# A nanobody against the mRNA interferase RelE/StbE

The nanobody covers a patch of helix, strand and loop on the mRNA interferase RelE/StbE from Gammaproteobacteria, where aromatic and aliphatic side chains lie among charged ones.

Target sequence: MTYELEFSEKAWKEWQKLGPTLKEQFKKKLQERLVNPHVPADRLSGLGNAYKIKLRTAGYRLVYRVVDEVLVVTVIAVGKRERGSVYQQARKR

Starting nanobody: QLQLVESGGGLVQAGGSMRLSCAASRNIILYQLGWHRQAPGKQRELVAKIGKRRINYADSVKGRFTISRDNTKNTVYLQMNSLKVEDTAVYYCAAFDYLLRERYWGQGTQVTVSS

The predicted pose of the binder on its target:
């Protein structure tokens, strides 16, 4: 069973700013998460069913929320980990 | 690079049915998929497209053709019923990557409808 992918408006704008190499790397990981979105090691505490995707060498993070009732993964933030900004933005969203 | 390979084309009598398949070389979850066709001397035209929530058909094929996809097999299908001579064309599989905004085409498969 495969989840559908959505982006919040703010996350989509952040996505569009990424270079093509980062987009490709995140796309590969998102494809995996759409099949199995609940990854305990990447769960973000205090944010319900939200999870992170990390790129090993780039310092970028992507945060998504899982809505099992309608089988949707919603990307809610994309950005650099610096100063915790991506996680702070995810909490406000 | 995403590669697309069509199959299932051939010769069919008017009123008959045919199913086209398109195998993708990679996962298609994040793609809008579709079929286009090009008759001799004419421009390539959209036949059907299938995204995550929408299916769209050209007016000329509504009610006769059905597009579907199987994401686990990385395959898209075009079921063509009640075929007419004017459906004769080369049919092309197409994919659009939403995230990278790139379009890919197959090499095409010939469909010939005889009266």
């Amino acid at each position: 069973m495969t989840y559908e992918l959505e982006f919040s408006e703010k996350a989509w704008k952040e996505w569009q700013k990424l270079g093509p190499t980062l987009k490709e790397q995140f796309k590969k990981k998102l494809q995996e998460r759409l099949v199995n979105p609940h990854v305990p090691a990447d769960r973000l505490s205090g944010l319900g069913n939200a999870y992170k995707i990390k790129l090993r060498t780039a310092g970028y993070r992507l945060v998504y929320r899982v809505v099992d009732e309608v089988l949707v993964v919603t990307v809610i933030a994309v950005g650099k980990r610096e100063r915790g900004s991506v996680y702070q933005q995810a909490r406000k969203r | 690079q995403l590669q697309l390979v069509e199959s299932g084309g051939g010769l069919v009598q008017a009123g008959g049915s045919m199913r086209l398949s398109c195998a993708a070389s990679r996962n298609i979850i994040l793609y809008q998929l579709g079929w286009h066709r090009q008759a001799p001397g004419k421009q390539r035209e959209l036949v059907a497209k299938i995204g995550k929530r929408r299916i769209n058909y050209a007016d000329s094929v509504k009610g006769r053709f059905t597009i579907s996809r199987d994401n686990t097999k990385n395959t898209v299908y075009l079921q063509m019923n009640s075929l007419k001579v004017e459906d004769t064309a080369v049919y092309y599989c197409a994919a659009f990557d939403y995230l990278l905004r790139e379009r890919y085409w197959g090499q095409g498969t010939q469909v010939t409808v005889s009266s």

All structures and binding effects here are computed, not measured. Numbering runs sequentially along each chain, without an antibody scheme. Each variant is made from and compared with the baseline, the best design so far.

## R to S at position 101

Problem: With R to S at position 101, does the binder still hold the target as well?

Solution: Yes, and it is predicted to hold better. Neither side chain at this CDR3 position makes a lasting target contact, and binder Y31 stops resting against target K27, so the contacts do not explain the gain. The variant becomes the baseline.

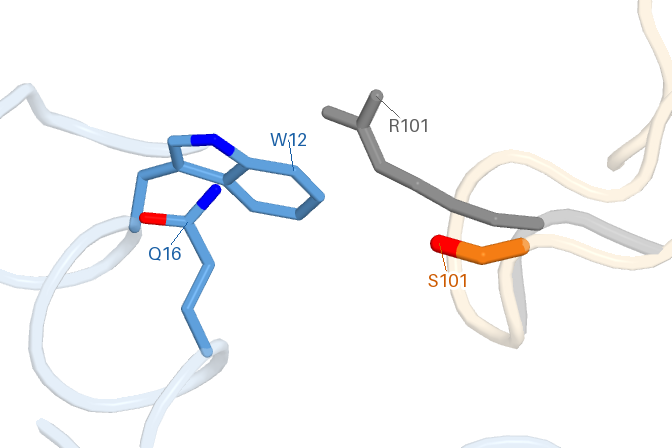
R to S at position 101 near target W12 and Q16, with the old side chain gray, the new one orange and target residues blue. Each close-up shows one of several predicted models, with close polar atoms joined by dashes; a bond that most other predictions lack is treated as absent in the text.

## Y to P at position 98

Problem: Does Y to P at position 98 improve or worsen binding?

Solution: Neither; the prediction looks about neutral. In CDR3, tyrosine only grazes target L5 and W12, and proline grazes W12, so the ring may have little to lose. Elsewhere, binder Y31 regains target K27 as binder L30 and L100 leave it, and binder E102 no longer sits near the like charge of target E24. The baseline stays.

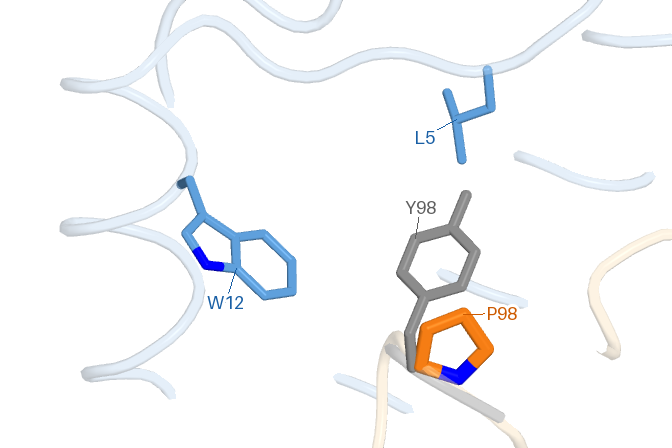
Y to P at position 98, beside target L5 and W12.

## D to G at position 97, Y to N at position 98

Problem: Is the variant with D to G at position 97 and Y to N at position 98 worse than the baseline?

Solution: Yes, its predicted binding is far worse, with no reliable placement on the target. Glycine removes the salt bridge from binder D97 to target K27 and may loosen CDR3, while asparagine replaces a lightly engaged ring. Their effects cannot be separated, and neither is kept.

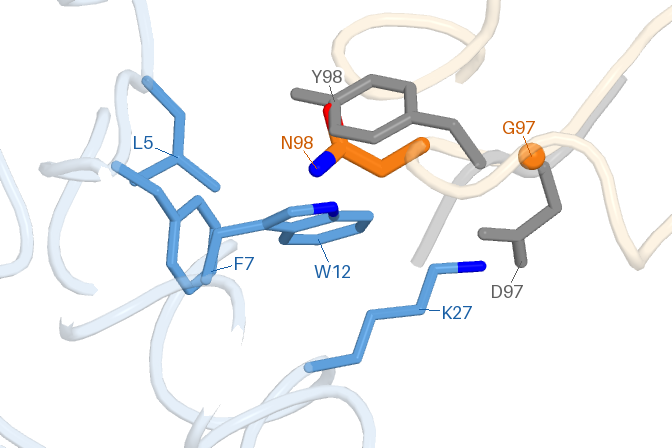
D to G at position 97 and Y to N at position 98, laid onto the earlier pose near target L5, F7, W12 and K27.

## K to G at position 52

Problem: Compared with the baseline, does K to G at position 52 improve binding?

Solution: Yes, predicted binding improves. This CDR2 lysine lies against target E4 and hydrogen-bonds to the backbone of target L5. Glycine only brushes E4, and binder L100 loses contact with target K27. Lost contacts do not explain a gain, though glycine may let the loop settle more comfortably. The mutation is carried forward.

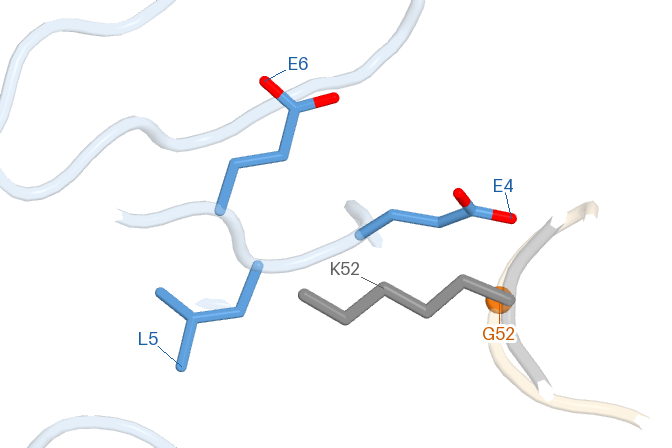
K to G at position 52, beside target E4, L5 and E6.

## L to D at position 99, L to T at position 100

Problem: Do L to D at position 99 and L to T at position 100 together hurt or help?

Solution: They hurt predicted binding badly. In the baseline's CDR3, L99 nestles against target F7, W15 and K27, its backbone hydrogen-bonded to W15, while binder L100 meets target K23 and E24. With polar replacements, no convincing complex forms, plausibly because nonpolar packing is lost. Both leucines stay.

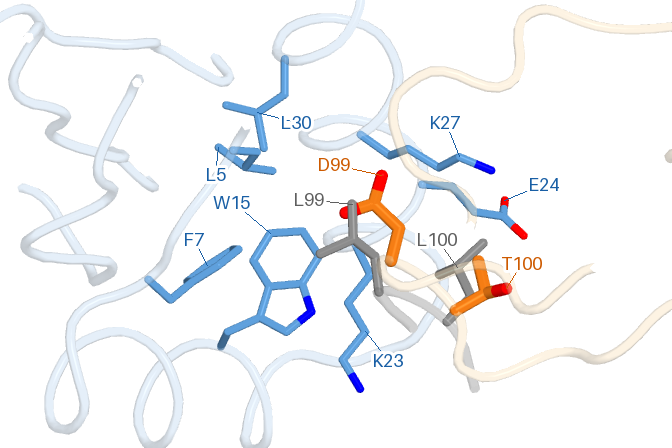
L to D at position 99 and L to T at position 100, laid onto the earlier pose near target F7, W15, K23, E24 and K27.

## I to E at position 29

Problem: After I to E at position 29, does the binder hold on as well as before?

Solution: No, it is predicted to hold far less well, and its placement is uncertain. This CDR1 isoleucine touches target T2 and L34. Glutamate would bring a charge against that leucine, where shedding water is probably costly. The baseline keeps isoleucine.

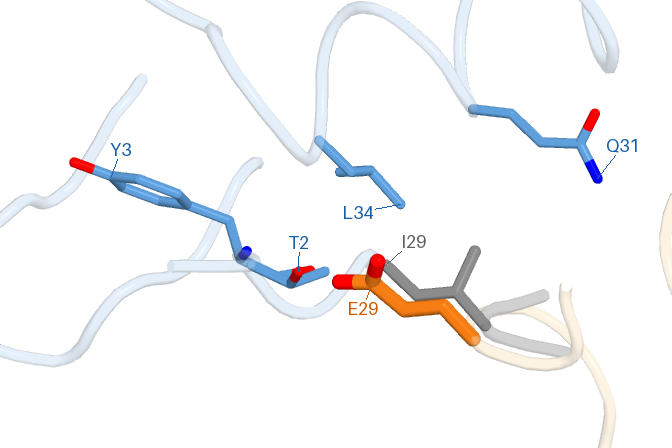
I to E at position 29, laid onto the earlier pose near target T2, Y3, Q31 and L34.

## L to I at position 99

Problem: Can you tell whether L to I at position 99 improves or worsens binding?

Solution: It greatly worsens computed binding, leaving no dependable pose. Isoleucine matches leucine in size and nonpolar character but branches nearer the backbone. The fit against target F7, W15 and K27 therefore seems to depend on shape. The mutation is dropped.

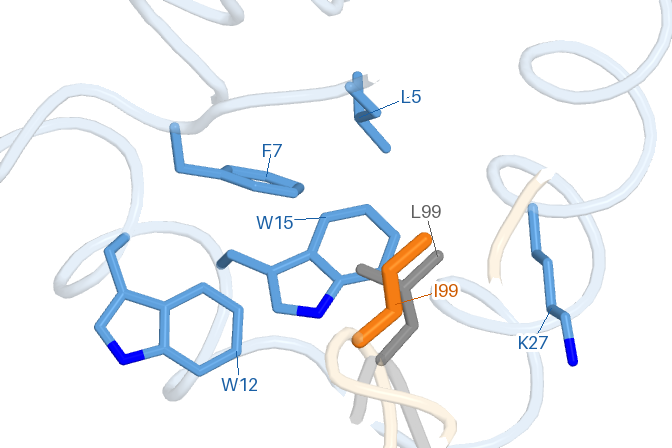
L to I at position 99, among target L5, F7, W12, W15 and K27.

## L to D at position 99

Problem: Is L to D at position 99, on its own, worse than the baseline?

Solution: Yes, far worse in the prediction, with no settled binding position. Short, charged aspartate seems a poor substitute for leucine against the rings of target F7 and W15. The loss needs no accompanying change at binder position 100. The baseline stands.

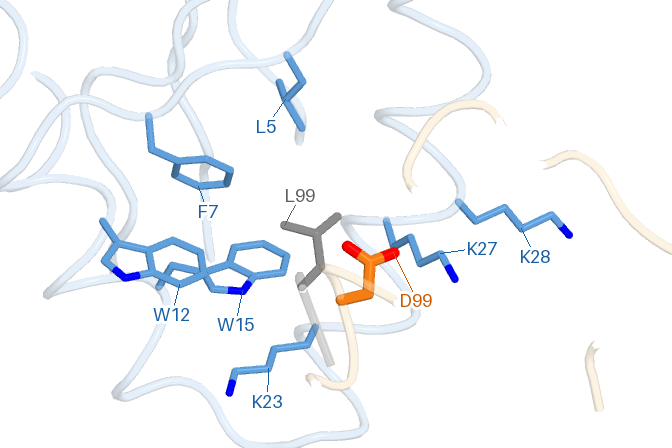
L to D at position 99, laid onto the earlier pose near target F7, W12, W15 and K27.

## R to K at position 53, L to F at position 99

Problem: Do R to K at position 53 and L to F at position 99 improve on the baseline?

Solution: No, predicted binding declines sharply and the pose becomes unreliable. In CDR2, binder R53 forms a salt bridge with target E4, and lysine preserves that positive charge. Phenylalanine may crowd target F7 and W15, but neither mutation is tested alone. Both are set aside.

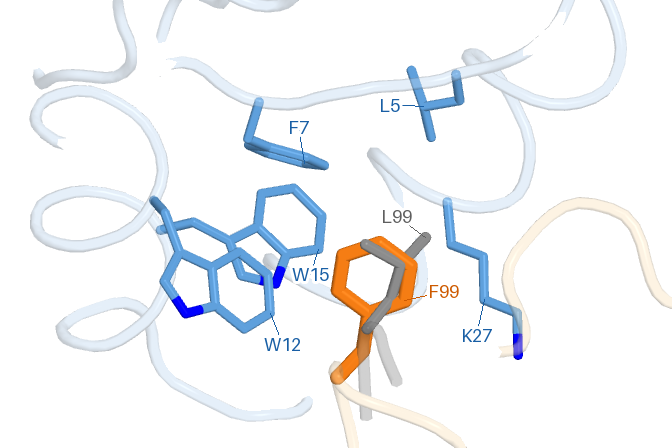
L to F at position 99, among target L5, F7, W12, W15 and K27.

## L to P at position 100

Problem: Does L to P at position 100 hurt or help?

Solution: It hurts modelled binding severely, and no trustworthy pose emerges. Leucine lies along target K23 and E24, whose side chains have nonpolar stems. Proline has less reach and restricts the backbone, possibly disturbing neighbouring binder L99. Leucine is retained.

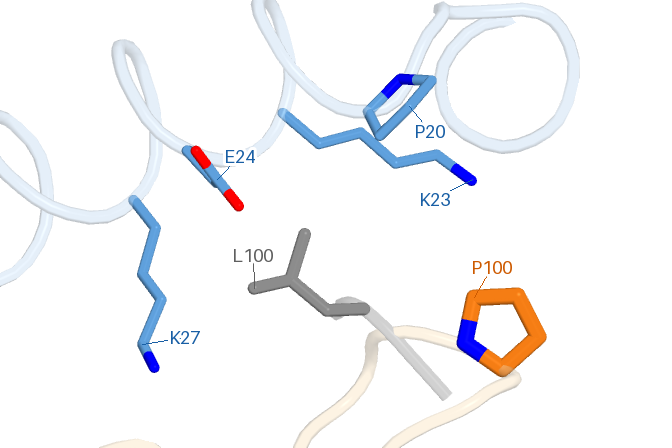
L to P at position 100, laid onto the earlier pose near target P20, K23, E24 and K27.

## L to D at position 99, R to E at position 103

Problem: With L to D at position 99 and R to E at position 103, does the binder hold on as well?

Solution: No, its expected hold is far weaker, with no clear placement. Binder R103 in CDR3 has no persistent target contact. Aspartate in place of the leucine facing target F7 and W15 is already damaging alone, and the charge reversal does not rescue it. The baseline is unchanged.

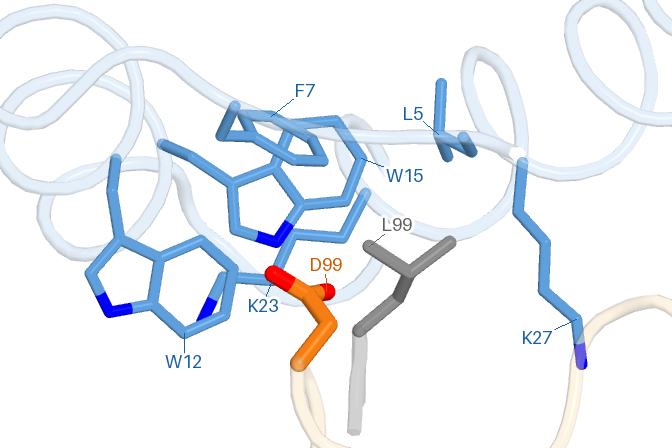
L to D at position 99, laid onto the earlier pose near target F7, W15, K23 and K27.

## Y to F at position 98

Problem: Does Y to F at position 98 improve or worsen binding?

Solution: It improves predicted binding. Where tyrosine skims target L5 and W12, phenylalanine packs against W12, and binder L30 gains contact with the target's own L30. Removing the hydroxyl probably suits these nonpolar surroundings. This variant is the new baseline.

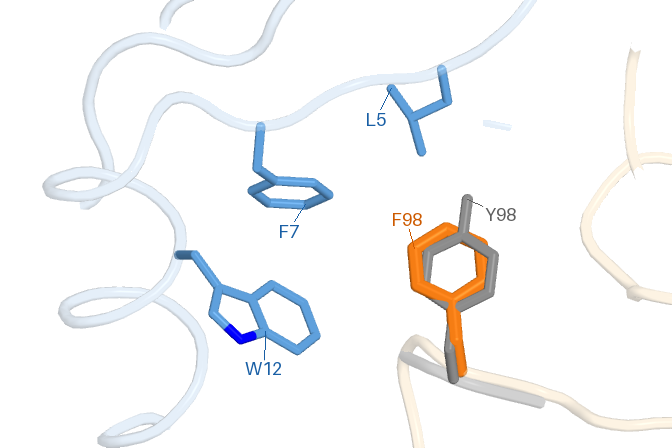
Y to F at position 98, beside target L5, F7 and W12.

## L to N at position 99

Problem: Is the variant with L to N at position 99 worse than the baseline?

Solution: Yes, it is predicted to bind far worse and cannot be placed with confidence. Binder L99 now touches target L5 as well as F7, W15 and K27. Asparagine is neutral but polar, so avoiding a charge is apparently not enough here. Leucine stays.

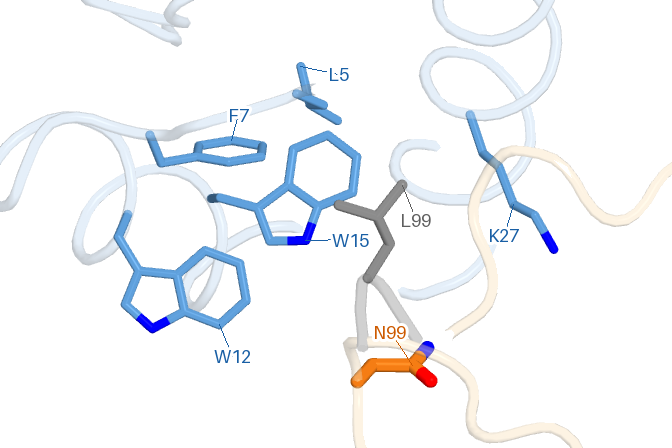
L to N at position 99, laid onto the earlier pose near target L5, F7, W15 and K27.

## R to L at position 53, S to R at position 101

Problem: Compared with the baseline, do R to L at position 53 and S to R at position 101 improve binding?

Solution: Yes, computed binding improves. Binder position 53 gives up its contacts with target E4, including the salt bridge. The leucine instead rests on target M1 and forms a backbone-to-backbone hydrogen bond with target T2, while binder R54 takes over the E4 salt bridge and reaches target V72. The restored binder R101, unlike serine, pairs with target E9 and lies against target W12.

In CDR1, binder I29 trades target T2 and Q31 for L34, and binder L30 leaves target L5. Since R101 makes no lasting contact in the starting design, its value seems to depend on context. Neither mutation can take sole credit, and both enter the baseline.

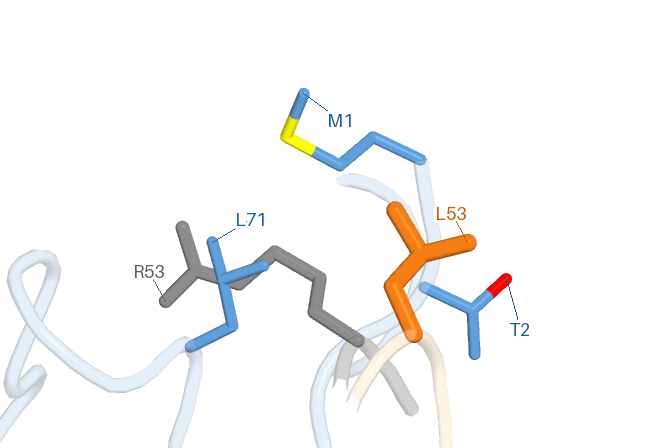
R to L at position 53, with the old binder laid onto the new pose near target M1, T2 and L71.

## L to M at position 30

Problem: Does L to M at position 30 of the binder hurt or help?

Solution: It hurts predicted binding greatly. This CDR1 leucine sits against target K27, L30, Q31 and L34 on a helix. Methionine loses K27 and keeps the rest. That modest change hardly explains so large a drop, though a flexible, unbranched chain may fit less snugly. The mutation is not kept.

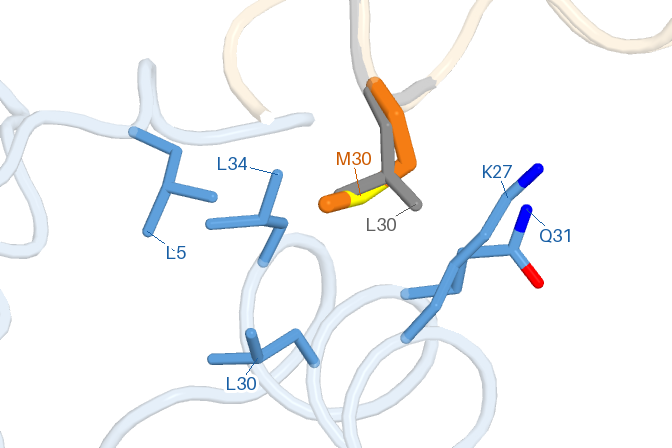
L to M at position 30, beside target L5, K27, L30, Q31 and L34.

## G to R at position 51, R to K at position 54

Problem: With G to R at position 51 and R to K at position 54, does the binder hold on as well as before?

Solution: No, its predicted hold is far weaker. In CDR2, binder G51 just grazes target E4. Binder R54 lies across target E4, V70, L71 and V72, with a salt bridge to E4 and a hydrogen bond to the V70 backbone. Neither replacement keeps a stable contact.

The pose shifts: binder L53 and N71 lose their grip on the target's N-terminus, while binder L30, D97 and L100 pick up target L5, K27 and K23, respectively. Added bulk at 51 or loss of arginine's broad, hydrogen-bonding tip at 54 could be responsible. Neither mutation is carried forward.

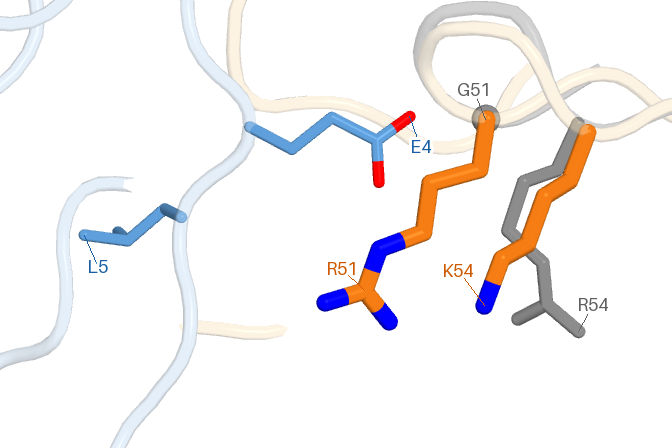
G to R at position 51 and R to K at position 54, with the old binder laid onto the new pose near target E4 and L5.

## What this target wants from a binder

The best design combines K to G at position 52, R to L at position 53 and Y to F at position 98, with position 101 back at its starting arginine. It is predicted to bind far better than the start, with a confidently modelled interface.

Final sequence: QLQLVESGGGLVQAGGSMRLSCAASRNIILYQLGWHRQAPGKQRELVAKIGGLRINYADSVKGRFTISRDNTKNTVYLQMNSLKVEDTAVYYCAAFDFLLRERYWGQGTQVTVSS

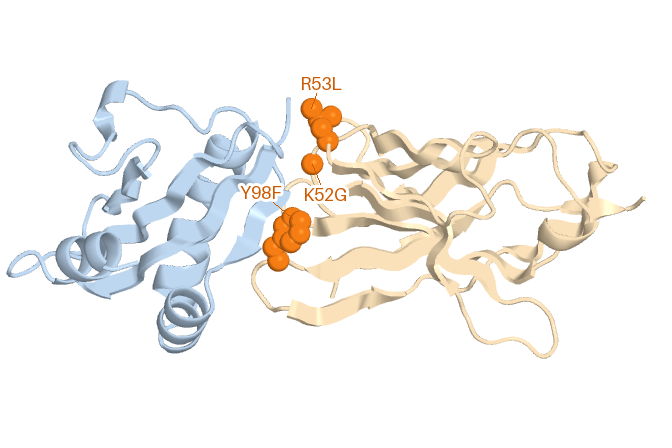
The final complex, with the target pale blue, the binder pale orange and side chains that differ from the start as orange spheres.

The predictions favor a closely fitted nonpolar centre. Binder L99 meets target F7, W15 and K27, while binder I29 and L30 cover the helix around target L34. Binder F98 is preferred to tyrosine, and in the final complex its ring lies against target E4 and L5.

Around that centre, the favored design pairs binder R54 with target E4, and binder R101 with target E9 and W12. Next to the small G52, binder L53 engages target M1 and T2, and framework N71 also hydrogen-bonds to T2. The evidence for L53, R54 and R101 rests on contacts and paired mutations, so their separate worth is less certain.

The predictions argue against glutamate at binder position 29, proline at 100, and the paired changes tried at 97 and 98 or at 51 and 54. Above all, they favor leaving the leucines at 99 and 30 alone, since even isoleucine at the former or methionine at the latter costs much of the predicted binding.